Student: The target is a bacterial RelE-family toxin from a toxin-antitoxin system: MNYEVRLTSEAVKTLDRMDSKPEKHTCSRLHELSDDPLDPRLSKPLTDMEGLRSSRVGGWRILYTIDNSANAVIVLAVRPRGQAYRYLG

The starting nanobody, numbered sequentially like the target, is: QVQLQESGGGLVQPGGSLRLSCAASGTISSLALMGWYRQAPGKERELVASILFNGYAQYAESVEGRFTISRDNVKNTLYLQMNSLKPEDTAMYYCRDEVSDSWGQGTQVTVSS

Predicted structure:
């Protein structure tokens, strides 16, 4: 099944500011997540944040959720690894 | 394109309460992440609270414990219950759909003796 990938404005701004190589790798991962967003090889659930998953790509993390009613993967943020998620958006 | 309309602002004394509402209309296919922002005179706009479609919410430190964000997914309405209001909470309050980057026109909250 192929999900629509929807990005918040924060996620888009982060992608626009990335160097081209990590941006390309991140976009490739987003394509993989659109095909299977629950694949444990690609991502893991966040323990403290119900419904959220994280996918690591090099020095970056993709934070996303799956909205099955909309058949969509919602990318909430793309952040450097090691940053805490106190605020969504 | 989603359209957002805030309401519920007003003038209140310190320690008082207000409840803001934000009605979503138009093309509302997701509303996956919604937020309340505020902008005081002479300051930058700041995030106050955000909420996912499943109810998971986060708050700015300055309002945690005093404000509660909530949503009604049937009515496509976002709420902000504001308790224990302080003069520092005086601002124009905006709702935002984070995915579409759509903003409401804002509702003024004024906390004054």
């Amino acid at each position: 099944m192929n999900y629509e990938v929807r990005l918040t404005s924060e996620a888009v701004k982060t992608l626009d500011r990335m160097d081209s190589k990590p941006e390309k790798h991140t976009c490739s991962r987003l394509h993989e997540l659109s095909d299977d967003p629950l694949d444990p090889r690609l991502s893991k659930p966040l323990t403290d944040m119900e419904g959220l998953r994280s996918s690591r790509v090099g020095g970056w993390r993709i934070l996303y959720t799956i909205d099955n009613s909309a058949n969509a993967v919602i990318v909430l943020a793309v952040r450097p690894r090691g940053q805490a998620y106190r605020y969504l958006g | 394109q989603v359209q957002l309309q805030e309401s519920g602002g007003g003038l209140v004394q310190p320690g008082g309460s207000l409840r803001l509402s934000c009605a979503a209309s138009g093309t509302i296919s997701s509303l996956a992440l919604m937020g309340w922002y505020r902008q005081a005179p002479g300051k930058e706009r700041e995030l106050v609270a955000s909420i996912l479609f499943n109810g998971y919410a986060q708050y700015a430190e300055s309002v945690e414990g005093r404000f509660t964000i909530s949503r009604d997914n049937v009515k496509n309405t976002l709420y902000l219950q504001m308790n224990s209001l302080k003069p520092e909470d005086t601002a124009m309050y905006y709702c935002r759909d984070e995915v579409s980057d759509s903003w409401g026109q804002g509702t003024q909250v004024t906390v004054s003796s």

Tutor: All the structures and binding effects we discuss are computed, not measured.

Student: Is it true that Gln58Ile with Tyr59Phe in the nanobody would leave binding unaffected?

Tutor: No, predicted binding drops. Both make CDR2 less polar, but neither the start nor this variant has a reliable pose to explain why. The start remains our template.

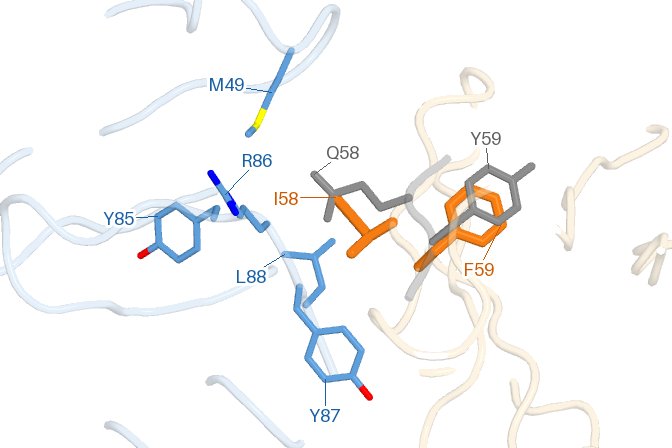
Gln58Ile and Tyr59Phe, with old side chains gray, new ones orange, and target residues, including Arg86, Tyr87 and Leu88, blue. Each close-up shows one of several predicted models, with close polar atoms joined by dashes; some don't hold up in repeat predictions, and the text doesn't count them.

Student: How does Ser30Trp change binding?

Tutor: It erodes predicted binding. A bulky ring replaces a small hydroxyl in CDR1, and the nanobody's placement stays uncertain.

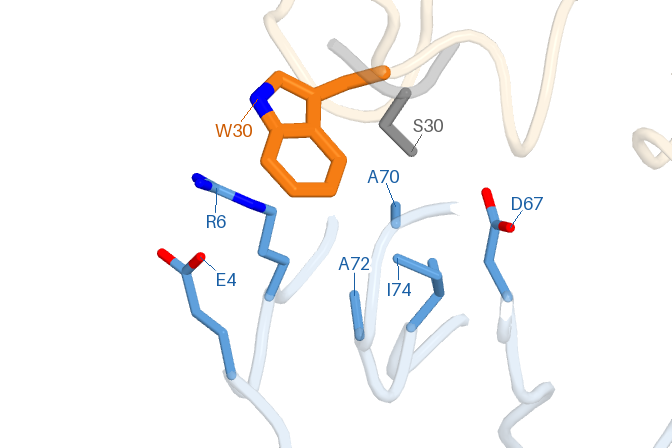
Ser30Trp with target Arg6, Asp67 and Ile74.

Student: Should Phe53Asp be considered a gain-of-binding variant?

Tutor: No, it is predicted to lose binding. CDR2 trades an aromatic ring for a negative charge, with no trustworthy contacts to interpret.

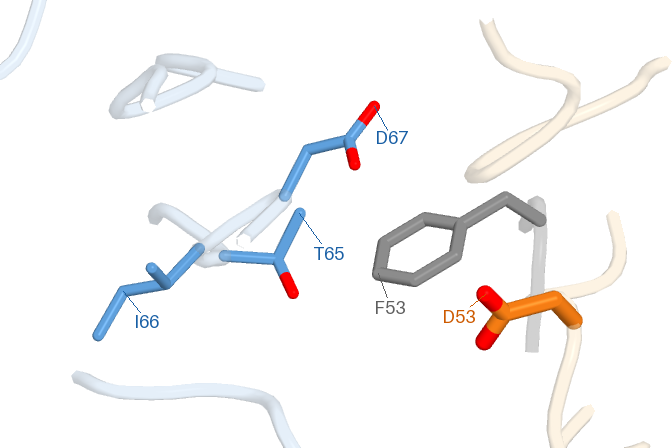
Phe53Asp with target Thr65, Ile66 and Asp67.

Student: Suppose someone swaps in Leu33Lys and Val99Gly. Is that an upgrade?

Tutor: No, a predicted downgrade. CDR1 gains a charge and CDR3 loses a side chain, while the pose remains unresolved.

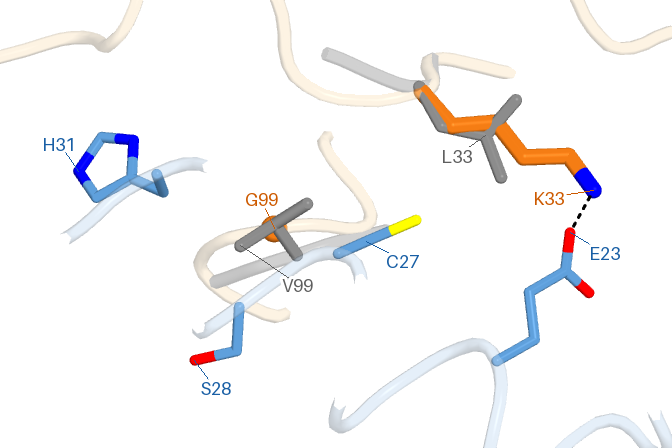
Leu33Lys and Val99Gly with target Glu23, Cys27 and His31, the template overlaid on the variant's pose.

Student: Would Leu33Val with Leu52Phe leave binding unaffected?

Tutor: No, modelled binding falls. Both positions stay hydrophobic, one shrinking and one growing, but their effects cannot be separated, and no dependable pose emerges.

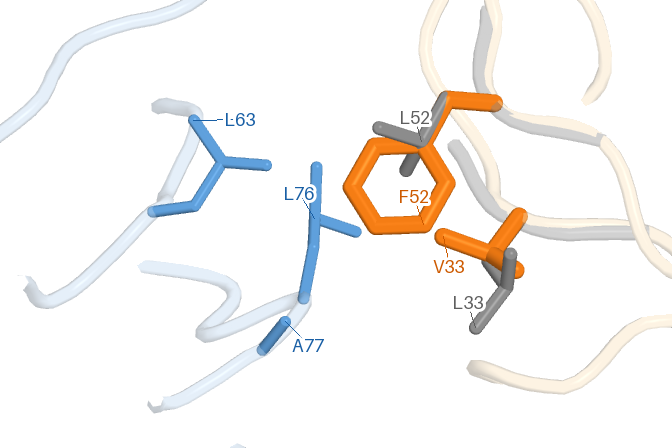
Leu33Val and Leu52Phe with target Leu63, Leu76 and Ala77, the template overlaid on the variant's pose.

Student: What do Leu33Ser and Gln58Ile do to binding?

Tutor: They weaken it in the prediction. CDR1 becomes more polar and CDR2 less so, again without a convincing placement.

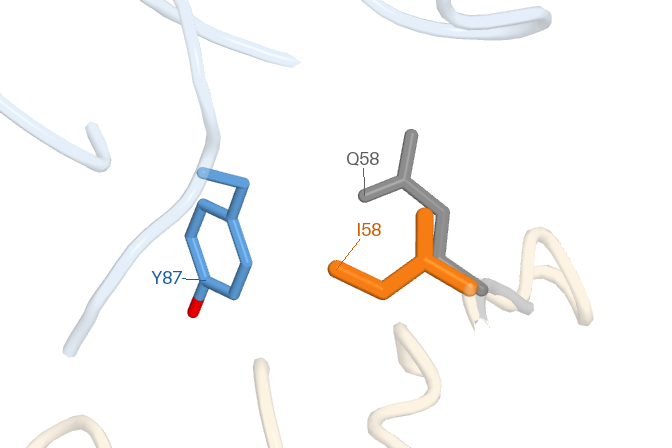
Gln58Ile with target Tyr87, the template overlaid on the variant's pose.

Student: Does Ala32Ser with Leu33Asp count as a gain?

Tutor: No, as a computed loss. Two nonpolar CDR1 residues give way to a hydroxyl and an acid, and the complex is too uncertain to supply a reason.

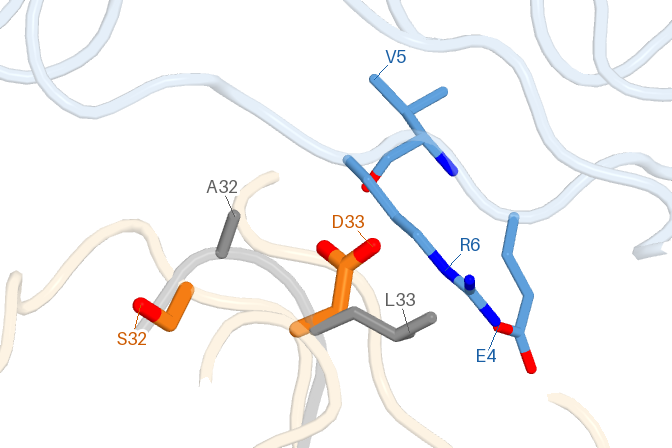
Ala32Ser and Leu33Asp with target Glu4, Val5 and Arg6, the template overlaid on the variant's pose.

Student: Would Val99Ala with Asp101Ser be an upgrade?

Tutor: No, an expected downgrade. Trimming these CDR3 side chains removes hydrophobic surface and a charge without settling the pose.

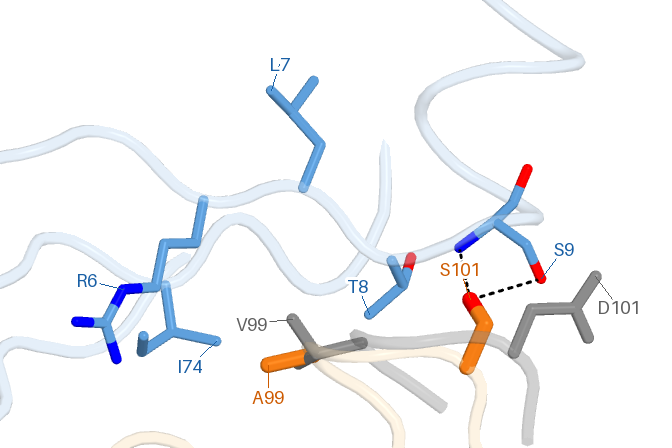
Val99Ala and Asp101Ser with target Leu7, Thr8 and Ser9.

Student: Is binding unaffected by Ser29Glu with Tyr59Phe?

Tutor: Yes, essentially unaffected in the prediction. CDR1 gains an acid and CDR2 loses a hydroxyl, with the placement still unclear. The template is still the starting sequence.

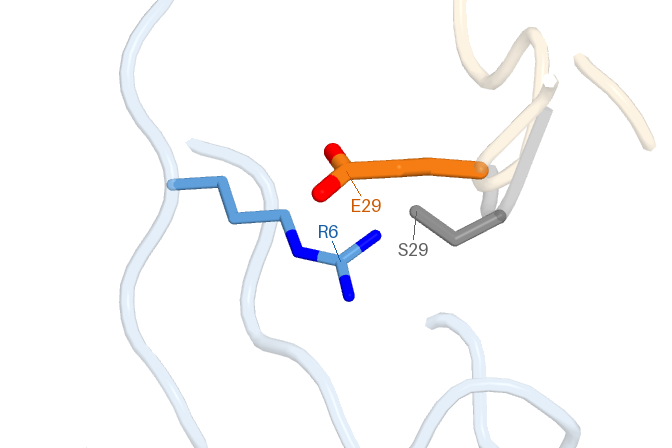
Ser29Glu with target Arg6.

Student: Explain briefly how Ile28Ser with Phe53His changes binding.

Tutor: It boosts predicted binding, and this variant becomes the template. There is now a credible pose, in which His53 of CDR2 hydrogen-bonds to target Thr65 and rests against target Asp67. Histidine keeps a flat ring but adds polar nitrogens, which may suit this polar patch better than phenylalanine, while the earlier aspartate might be repelled by the target's acid. Ser28 in CDR1 makes no consistent target contact, but it could affect its loop's shape, so the credit belongs to the pair.

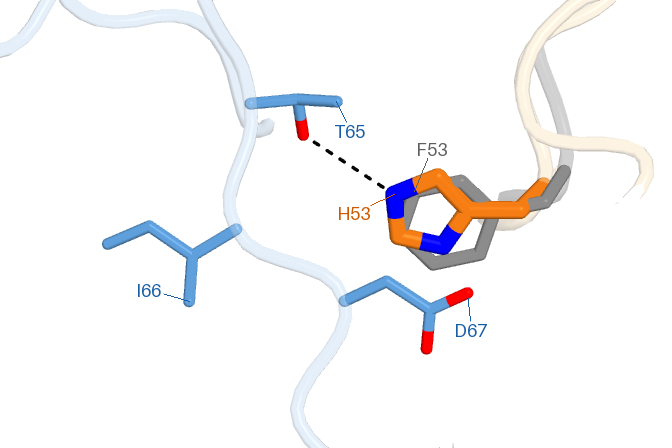
Phe53His with target Thr65, Ile66 and Asp67.

Student: Should Leu52Tyr with Ala57Gly be considered a gain-of-binding variant?

Tutor: No, it loses a great deal of predicted binding. In the template, nanobody Leu52 nestles against the target's Leu52, Leu76 and Tyr87, while nanobody Ala57 has no steady partner. The variant has no reliable pose. Tyrosine may be too large for that hydrophobic patch, glycine may loosen CDR2, or both.

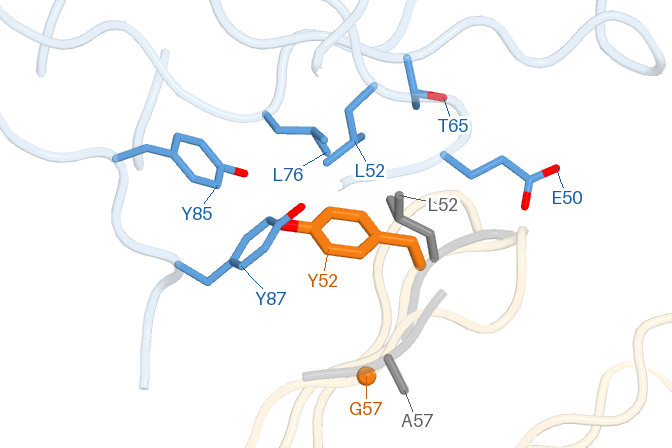
Leu52Tyr and Ala57Gly with target Leu52, Leu76 and Tyr87.

Student: Suppose someone swaps in Leu52Val and Tyr56Phe. Is that an upgrade?

Tutor: Yes, a predicted upgrade, and both enter the template. The shorter Val52 touches target Thr65 in place of leucine's hydrophobic partners. Phe56 keeps tyrosine's contact with target Met49 and adds target Leu88, nonpolar neighbours that plausibly suit a ring without a hydroxyl. In CDR3, Glu98 also gains a backbone-to-backbone hydrogen bond with target Ser9, suggesting that the nanobody sits a little differently. Either substitution could be responsible.

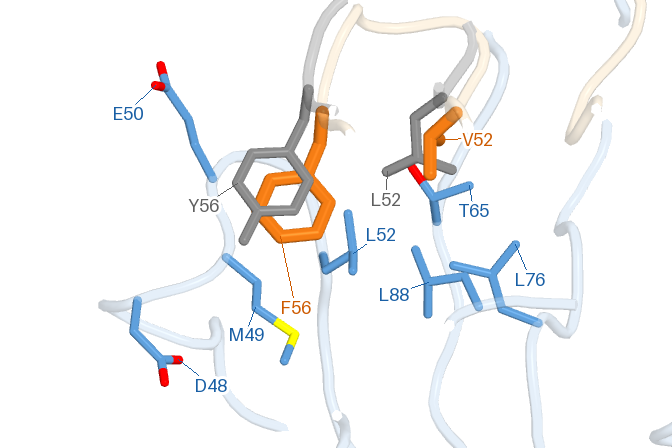
Leu52Val and Tyr56Phe with target Met49, Thr65, Leu76 and Leu88.

Student: Is it true that Leu33Phe with Asp101Asn would leave binding unaffected?

Tutor: Yes, computed binding is about the same, so the template stays. Phe33 keeps leucine's contacts with target Leu76 and Leu88 and adds Thr8. Asn101 lies against target Ser9, as the aspartate does, and nanobody Gln58 shifts its packing from target Tyr87 to Leu88. Touching more of the target need not improve a design.

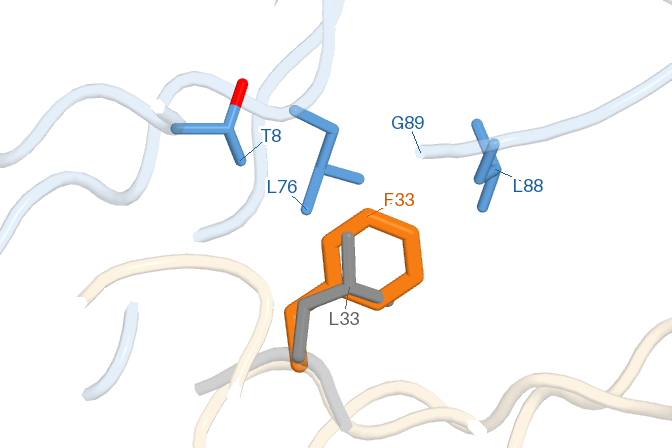
Leu33Phe with target Thr8, Leu76 and Leu88.

Student: How does Val99Asn change binding?

Tutor: It erodes predicted binding severely. Val99 in CDR3 only grazes target Leu7, Thr8, Ser9 and Ile74, yet with asparagine the pose becomes uncertain. Such light contacts hardly explain so large a loss. Perhaps an amide is costly to bury there, or the branched valine helps hold the extended backbone that pairs neighbouring Glu98 with the target.

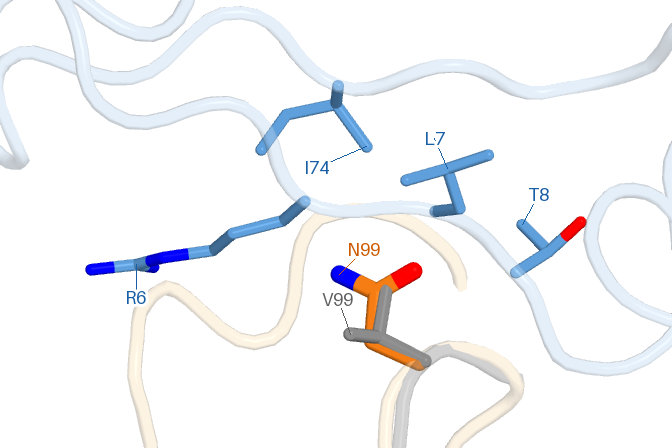
Val99Asn with target Leu7, Thr8 and Ile74, the variant overlaid on the template's pose.

Student: Is Leu33Val alone a gain-of-binding variant?

Tutor: Yes, it gains greatly in predicted binding and becomes the template. Leu33 contacts target Leu76 and Leu88, whereas Val33 meets target Thr8. Nanobody Val52 now reaches target Leu76, while His53 loses its hydrogen bond to target Thr65 and Phe56 its contact with target Leu88.

That exchange does not obviously account for the gain, though a shorter side chain may let the loops settle more comfortably. The same substitution fares worse alongside Leu52Phe in the starting sequence, so its value appears to depend on the surrounding residues.

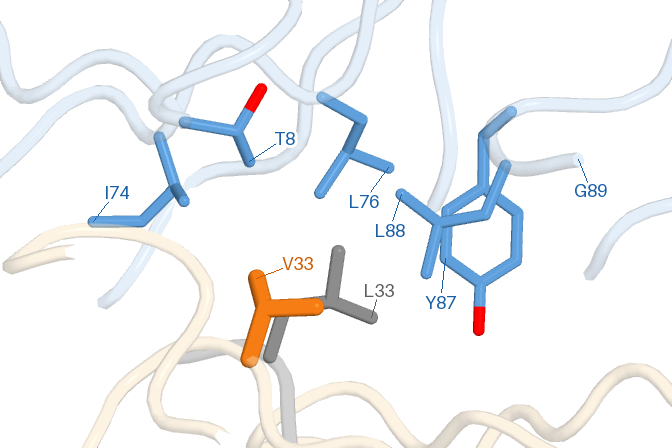
Leu33Val with target Thr8, Leu76 and Leu88.

Student: Would swapping in Glu98Trp and Val99Gln be an upgrade?

Tutor: No, a steep predicted downgrade. The template's Glu98 lies against target Thr8 and bonds to the backbone of target Ser9, while its Val99 contacts target Leu7. The variant cannot be placed with confidence. Tryptophan can make the same backbone bond, so its bulk, or the polar glutamine beside it, is the likelier problem.

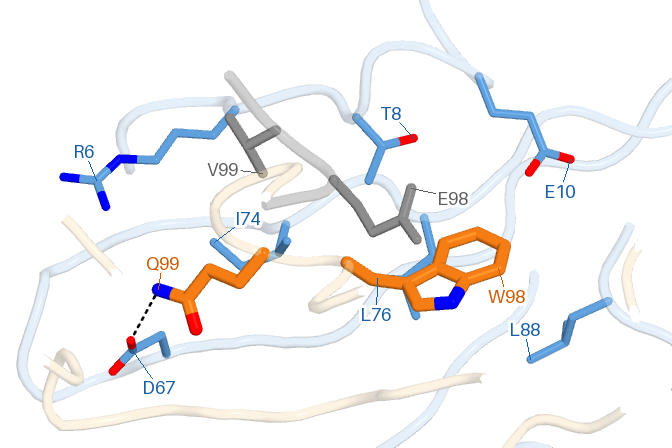
Glu98Trp and Val99Gln with target Arg6, Thr8, Glu10 and Ile74.

Student: Would His53Leu with Arg96Tyr leave binding unaffected?

Tutor: No, modelled binding drops sharply, and the template is kept. Its His53 rests against target Asp67, and its Arg96 forms a salt bridge with target Glu10, despite the nearby positive charge of target Lys13. The variant lacks a dependable pose. Tyrosine removes that repulsion but also the salt bridge, and leucine would put a nonpolar group beside an acid. Either could cause the loss.

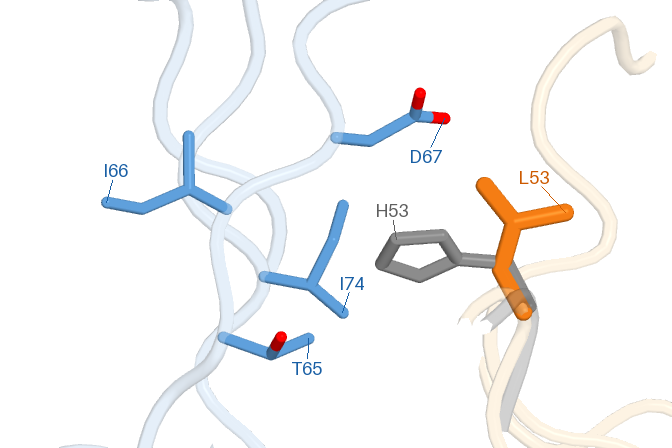
His53Leu with target Thr65, Asp67 and Ile74.

Student: Which design comes out best overall?

Tutor: The one carrying Ile28Ser, Leu33Val, Leu52Val, Phe53His and Tyr56Phe. It has a confidently modelled interface and is predicted to bind far better than the start: QVQLQESGGGLVQPGGSLRLSCAASGTSSSLAVMGWYRQAPGKERELVASIVHNGFAQYAESVEGRFTISRDNVKNTLYLQMNSLKPEDTAMYYCRDEVSDSWGQGTQVTVSS

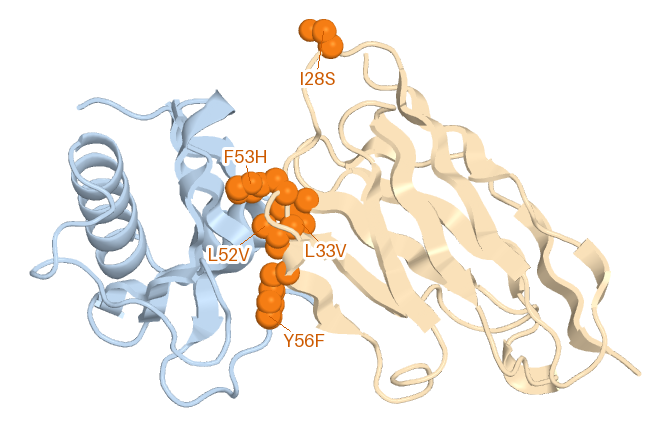
The final complex, with the target pale blue, the nanobody pale orange, and side chains that differ from the start as orange spheres.

Student: What does this target want from a binder?

Tutor: The predictions favor compact hydrophobic side chains at nanobody positions 33 and 52, against target Thr8, Leu76 and Tyr87, with the clearest evidence for Val33. They also favor a polar ring, His53, beside target Asp67, and a nonpolar ring, Phe56, against target Met49, Leu52 and Tyr87, though both come from paired substitutions.

The nanobody's Ser50 and Gln58 hydrogen-bond to the target loop around Tyr87, its Asn54 bonds to the backbone of target Glu50, and its Ala32 and framework Leu47 cover target Ile74 and Leu88, respectively. None of these is varied alone.

In CDR3, the predictions favor keeping Arg96 opposite target Glu10, the Glu98 backbone paired with target Ser9, and Val99 against target Leu7. They disfavor asparagine at 99 and aspartate at 53 and, on evidence from pairs only, aromatic bulk at 52, 96 or 98 and the other replacements tried for Val99.